A lysine on one strand of the target lies against isoleucine, valine, leucine and phenylalanine side chains of the starting binder, a charged residue serving as a packing surface. The target is a DUF732 domain-containing protein from Kibdelosporangium phytohabitans, possibly one domain of it, and the binder is a 67-residue minibinder. All structures and outcomes here are computed, not measured.

Target sequence: MLGGGGIANASSQLEATISPATDVIQQDDGQLDPRIEKILNHNETVAAHVAYKAGEASACDFLKKKYGTLAKAACKKLYEAAAVLKDAPAKNQCLRGSSTSHEPYVKFQYVQCK

Starting binder: SLSPAEIKALIRENERIIAEKERDIRVDDRKADENSGAMRVIYVIMLFLFIGVRNLAREEKARLEAQ

Structure prediction before any mutation:
């Protein structure tokens, strides 16, 4: 399809980048952000479950040291939003993370693995 | 506490980190057989963490500008 670095290729790449990203979230301040969704496979979901059980206070303190006080606050809210990870995933469960328009701006849930 | 200018810089840095983690996830998806999944889990968690940081920083900036 794309034969090289011509203007048409650059235009196609730019247009494709914009068009697929029209799925956006309007925040309370009117800011438009791309809607972001990621699904972990089952093994990754098990790893996230284990890490959740092991690492809450230490992880957030590390993030404060590296990225500042707001990173610790976000880490604590992320940890609370991810409370589904308190439960071990069933064999057919995979973690879905998605961005939202309201605090804490992320949502996690188990979904059926594909 | 952070000034509005410092918070704006933090927002920009978090947008850069968000873009970086989306790229890391895309690269990792292409190399799924090479990873045990641990790196992808880290990248996904960082992605959502920094979305949260960015949005909390936006809230704090708006609060300070209303003072």
């Amino acid at each position: 399809m794309l034969g090289g670095g011509g203007i048409a290729n650059a235009s196609s790449q730019l247009e494709a980048t914009i068009s697929p990203a029209t799925d956006v979230i309007q925040q309370d301040d009117g800011q438009l952000d791309p809607r972001i969704e990621k699904i972990l496979n089952h093994n990754e979901t098990v790893a996230a479950h284990v890490a959740y059980k092991a690492g809450e206070a230490s992880a957030c303190d590390f993030l404060k040291k590296k990225y500042g006080t707001l990173a610790k606050a976000a880490c604590k809210k992320l940890y609370e939003a991810a409370a589904v990870l308190k439960d071990a995933p069933a064999k057919n469960q995979c973690l879905r993370g998605s961005s939202t328009s309201h605090e804490p701006y992320v949502k996690f849930q188990y979904v059926q693995c594909k | 506490s952070l000034s509005p200018a410092e918070i704006k810089a933090l927002i920009r840095e978090n947008e850069r980190i968000i873009a970086e983690k989306e790229r890391d996830i895309r690269v990792d998806d292409r190399k799924a057989d090479e990873n045990s999944g641990a790196m992808r889990v880290i990248y996904v968690i960082m992605l959502f963490l920094f979305i949260g940081v960015r949005n909390l920083a936006r809230e704090e900036k708006a609060r300070l500008e209303a003072q």

The binder's second helix runs across target strands bearing that lysine, Lys38, along with Ile36, Val106 and Phe108, and meets target helices at Glu44 and around Ala74. Substitutions are made in the binder, and each trial is compared with the parent sequence, the best design up to that point.

In trial 1, Val41Trp + Arg58Asn ranks far worse. In the parent sequence, Val41 rests against target Glu44, and Arg58 forms a salt bridge with target Asp33. The variant cannot be placed reliably, so crowding by the indole and loss of the charge pair both remain possible causes.

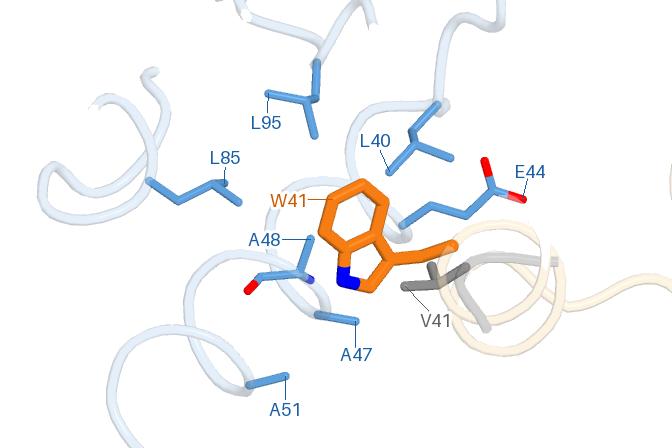
Val41Trp overlaid on the parent pose near target Glu44, Ala47 and Ala48, with the old side chain gray, the new one orange and target residues blue. Dashes in these pictures mark polar contacts in a single prediction; the text follows the consensus of the predictions, so the two can differ.

Trial 2, Arg40Tyr + Glu59Met, also ranks far worse and yields no dependable complex. Binder Arg40 normally pairs with target Glu44 and hydrogen-bonds to the Ile39 backbone, while binder Glu59 hydrogen-bonds to target Tyr105. Tyrosine lacks the positive charge and methionine is a poor acceptor, so either may be responsible.

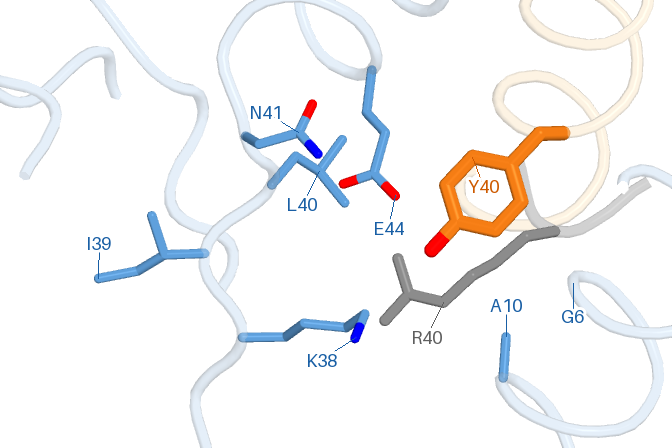
Arg40Tyr beside target Ile39, Leu40 and Glu44.

Gly37Ala + Ile51Leu ranks worse in trial 3. Loop position 37 still only grazes target Glu44, and Leu51 keeps the contact with target Ile36, but the binder shifts and its Arg58 leaves target Gln31. These small changes do not single out either substitution.

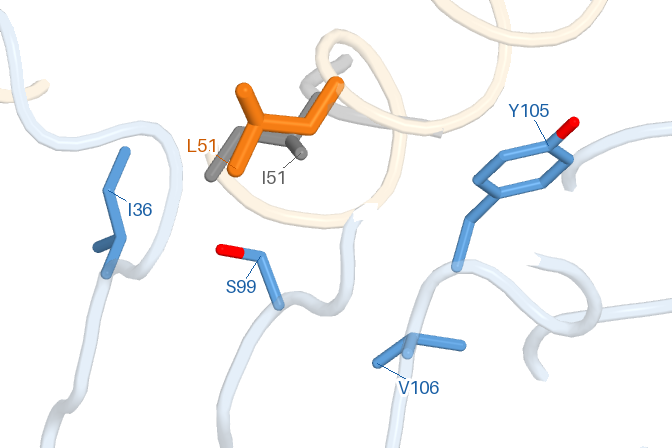
Ile51Leu among target Ile36, Ser99, Tyr105 and Val106.

With Arg40Met + Val44Tyr, trial 4 ranks far worse. No trustworthy pose emerges. Methionine cannot reproduce the salt bridge of Arg40, and tyrosine may be too large for the space that Val44 fills against target Lys38 and Leu40.

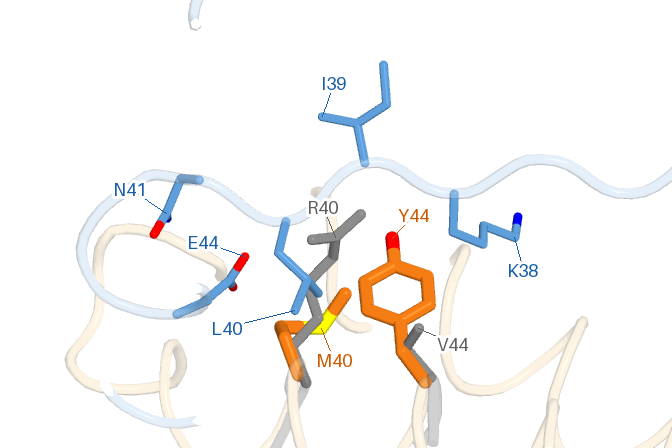
Arg40Met + Val44Tyr overlaid on the parent pose near target Lys38, Leu40 and Glu44.

Trial 5 combines Ile51Leu + Glu59Met and ranks far worse, leaving the binding mode uncertain. The pair reshapes the side chain on target Ile36 and removes the carboxylate that bonds to target Tyr105. Each substitution has appeared in another unfavorable pair, but neither is isolated.

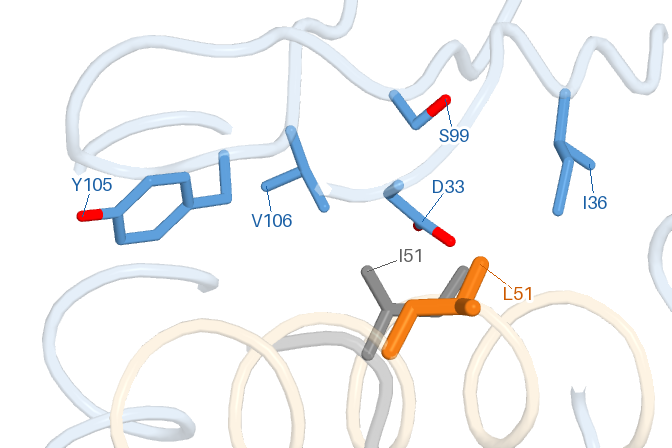
Ile51Leu with target Asp33, Ile36, Tyr105 and Val106.

Val53Ile, in trial 6, ranks about the same and is not kept. Valine touches target Leu70, Ala71 and Ala74, whereas isoleucine retains only the alanines. This nonpolar helical surface appears to accept either branched side chain.

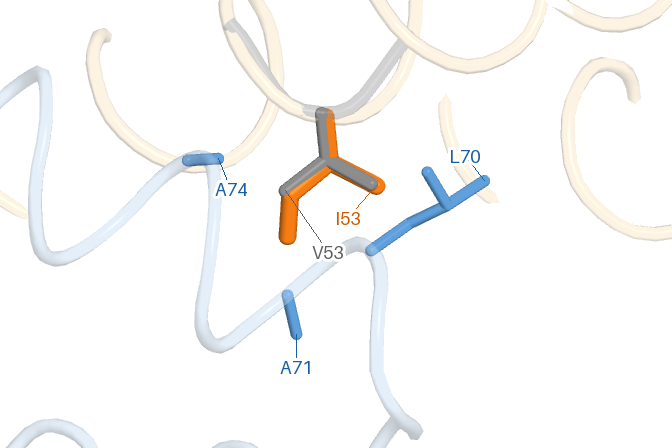
Val53Ile facing target Leu70, Ala71 and Ala74.

In trial 7, Phe48Leu alone ranks far worse. The parent's ring lies across target Ile36, Lys38, Gly97, Ser98, Val106 and Phe108, and without it the binder has no well-defined placement. A broad, flat ring probably covers the small glycine and serine residues of these strands in a way that leucine, although hydrophobic, cannot.

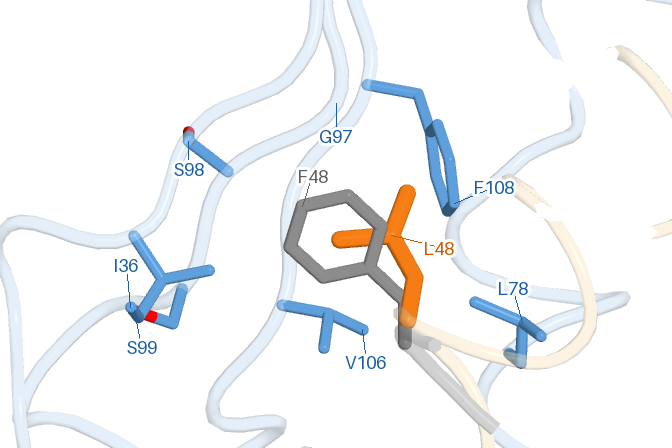
Phe48Leu surrounded by target Ile36, Gly97, Ser98, Val106 and Phe108.

Trial 8 introduces Val41Tyr, which ranks far worse. The compact contact with target Glu44 gives way to an unreliable pose. Together with the tryptophan variant of trial 1, this suggests too little room for a large aromatic group against that target helix.

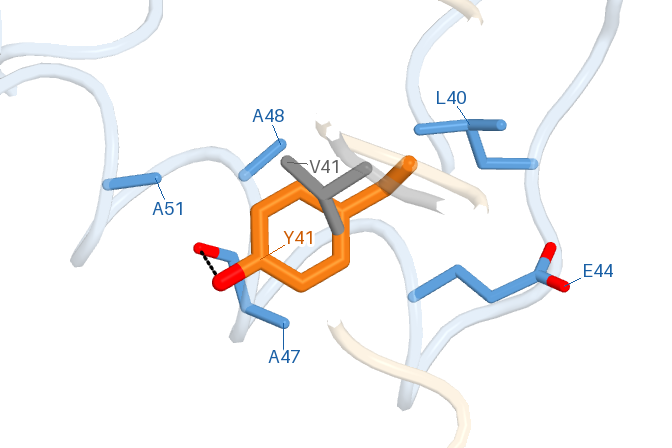
Val41Tyr near target Leu40, Glu44, Ala47 and Ala48.

The ranking is essentially unchanged by Gly37His in trial 9. Histidine packs against target Glu44 and hydrogen-bonds to it, where glycine hardly reaches. The added bond brings no evident predicted benefit, perhaps because it merely replaces bonds to water, and Gly37 stays.

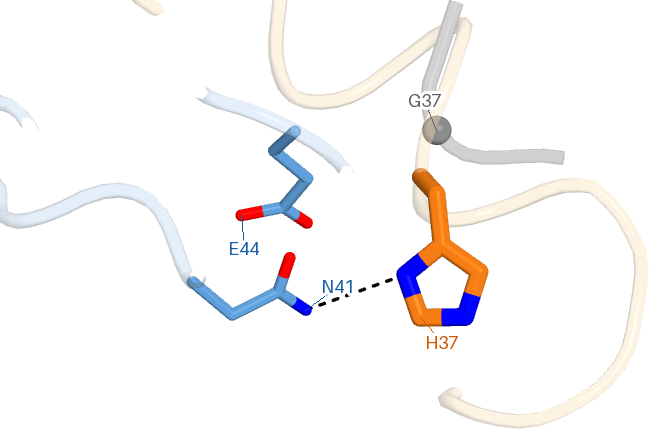
Gly37His beside target Asn41 and Glu44.

Trial 10, Gly52Leu + Val53Ile, ranks better. Gly52 only brushes target Ala74, whereas leucine reaches Ala74, Lys77, Leu78, Tyr105 and Val106, spanning the target's helix and the neighboring loop and strand. Ile53 again gives up target Leu70, and binder Arg58 loses target Gln31. Because Val53Ile alone is neutral, the gain most likely comes from Leu52 filling a vacant, largely nonpolar space. Both substitutions enter the parent sequence.

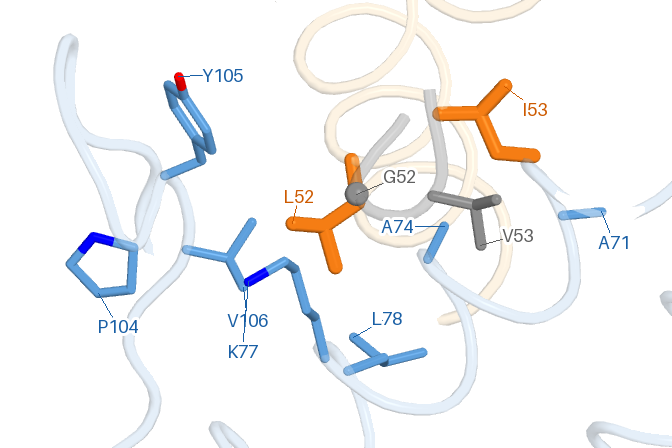
Gly52Leu + Val53Ile with target Ala71, Ala74, Lys77, Leu78, Tyr105 and Val106.

Asp28Thr ranks level with the new parent sequence in trial 11 and is not retained. The pose moves, but neither side chain at this first-helix position makes a lasting contact with the target.

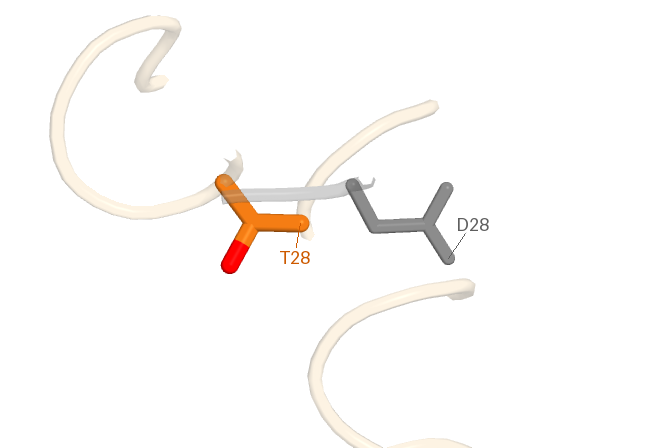
Asp28Thr, with no target residue close enough to draw.

In trial 12, Ile53Asn ranks far worse. Isoleucine sits on target Ala71 and Ala74, while the asparagine variant cannot be positioned with confidence. Alanine side chains offer an amide no hydrogen-bond partner, which may explain why valine and isoleucine are tolerated here and asparagine is not.

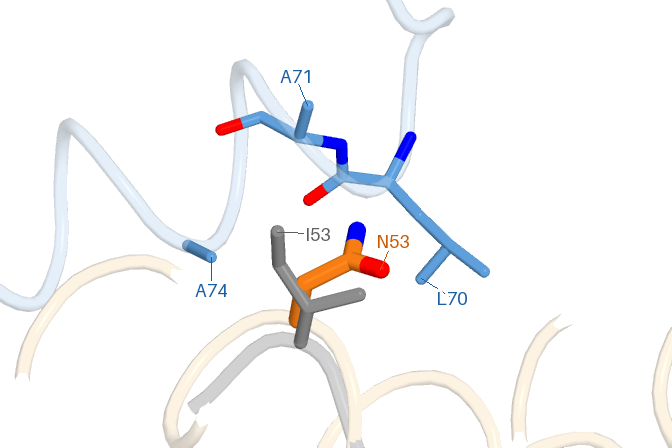
Ile53Asn overlaid on the parent pose near target Leu70, Ala71 and Ala74.

Arg26Lys + Asp28Thr makes no appreciable difference in trial 13, so the parent sequence stands. Although the pose shifts, neither position engages the target consistently before or after.

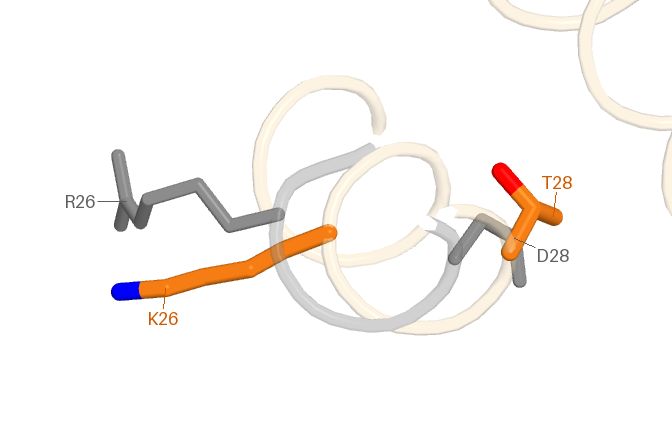
Arg26Lys + Asp28Thr, with no target residue within drawing range.

Trial 14, Ile25Glu + Arg58Lys, ranks about the same. The binder loses the packing of Ile25 on target Lys38 and the salt bridge from Arg58 to target Asp33. In the shifted pose, binder Phe48, Leu49 and Ile53 also part from target Ile36, Leu63 and Ala71, respectively. The contacts do not explain why so much is lost at so little cost, and neither substitution is kept.

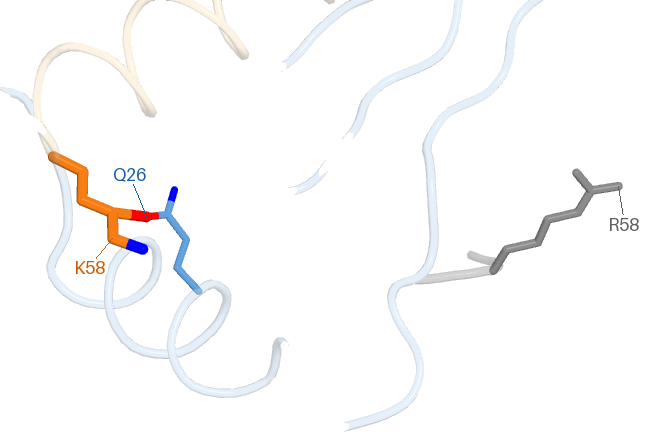
Arg58Lys near target Gln26, with the parent binder overlaid on the variant's pose.

On its own in trial 15, Arg26Lys ranks on a par with the parent sequence and is set aside. The pose shifts, but the charge is conserved and neither residue holds a contact with the target.

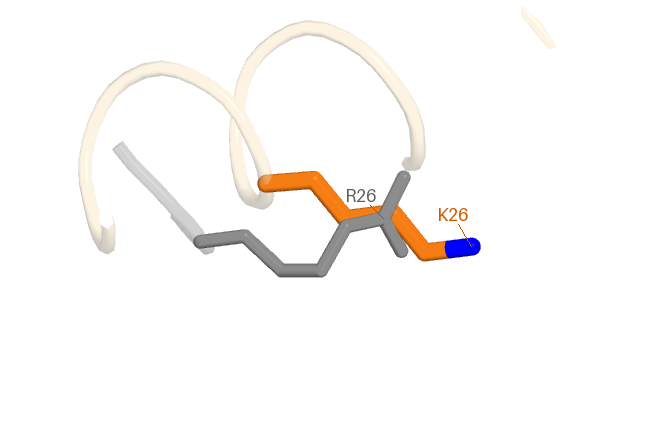
Arg26Lys, with no target residue near enough to show.

Phe48Ala + Glu59Arg ranks far worse in trial 16, with no credible pose. Alanine removes the ring from the target strands. Arginine replaces a glutamate that bonds to target Tyr105 but also lies near the like-charged target Glu103. Given trial 7, loss of the ring could suffice, so the effect of the charge reversal remains unknown.

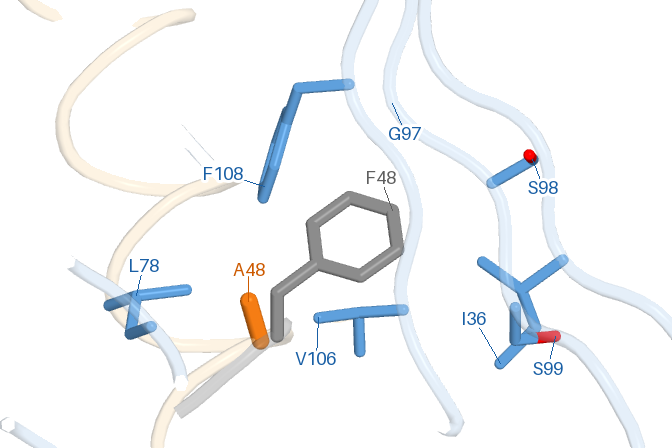
Phe48Ala overlaid on the parent pose near target Gly97, Ser98, Val106 and Phe108.

In trial 17, Glu65Leu ranks far better and is carried forward. Neither residue steadily touches the target, and the changes appear elsewhere. Binder Ile17 gains target Leu70, binder Asp29 gains a backbone hydrogen bond with target Lys38, and binder Glu22 approaches the like-charged target Asp33. Meanwhile, binder Ile25 and Phe48 lose target Lys38 and Ile36, respectively. An indirect effect on how the binder's helices sit is plausible, but the contacts do not account for the size of the gain.

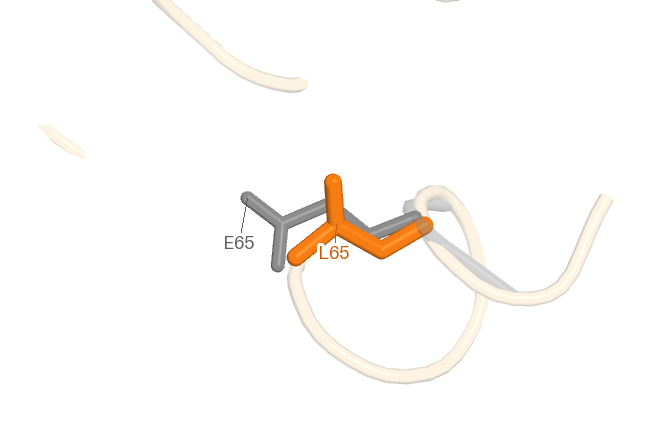
Glu65Leu, with no target residue close enough to draw.

Trial 18, Asp29Glu + Arg40Asn, ranks far worse. Glu29 loses the backbone hydrogen bond and salt bridge with target Lys38. Asn40 hydrogen-bonds to target Glu44 but lacks the charge pairing and no longer reaches target Ile39 or Leu40. Binder Ile17 and Ala32 also leave the target, and new packing of Ile51 on target Ile36 and Ser99 does not compensate. Side-chain length and charge probably matter along this strand, although the two substitutions cannot be separated.

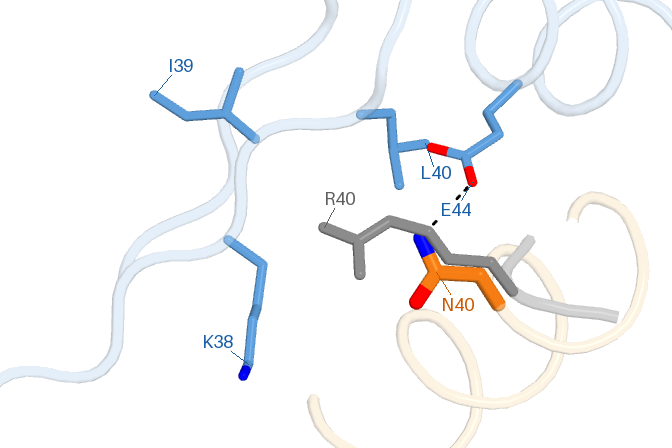
Arg40Asn beside target Lys38, Ile39, Leu40 and Glu44.

The best design overall is that of trial 17, carrying Gly52Leu + Val53Ile + Glu65Leu. It ranks far better than the starting binder, and its interface is confidently predicted.

Final binder: SLSPAEIKALIRENERIIAEKERDIRVDDRKADENSGAMRVIYVIMLFLFILIRNLAREEKARLLAQ

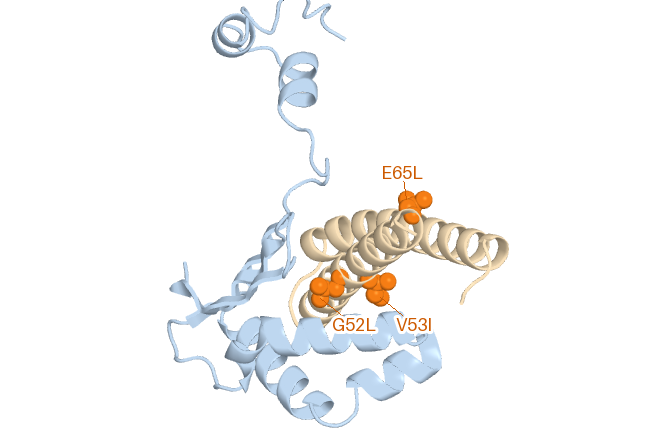
The final complex, with the target pale blue, the binder pale orange and the side chains of Gly52Leu + Val53Ile + Glu65Leu as orange spheres.

Against this target, the predictions favor a helix with a nonpolar middle and polar contacts at either end. The middle calls for phenylalanine at binder position 48 over the target strands, leucine at 52 between target Leu78 and Val106, and valine or isoleucine at 53 against target Ala71 and Ala74. Compact valines at 41 and 44 and the unvaried leucines at 47, 49 and 56 complete that face.

The favored designs also keep binder Arg40 at target Glu44, Asp29 at target Lys38 and Glu59 at target Tyr105, although the evidence for each comes only from paired substitutions. Binder Arg54 and Arg58 pair with target Asp33, with Arg58 apparently dispensable, and leucine is preferred to glutamate at 65 for reasons that remain unclear. The predictions most clearly disfavor a smaller side chain at 48, a bulky aromatic at 41 and a polar residue such as asparagine at 53.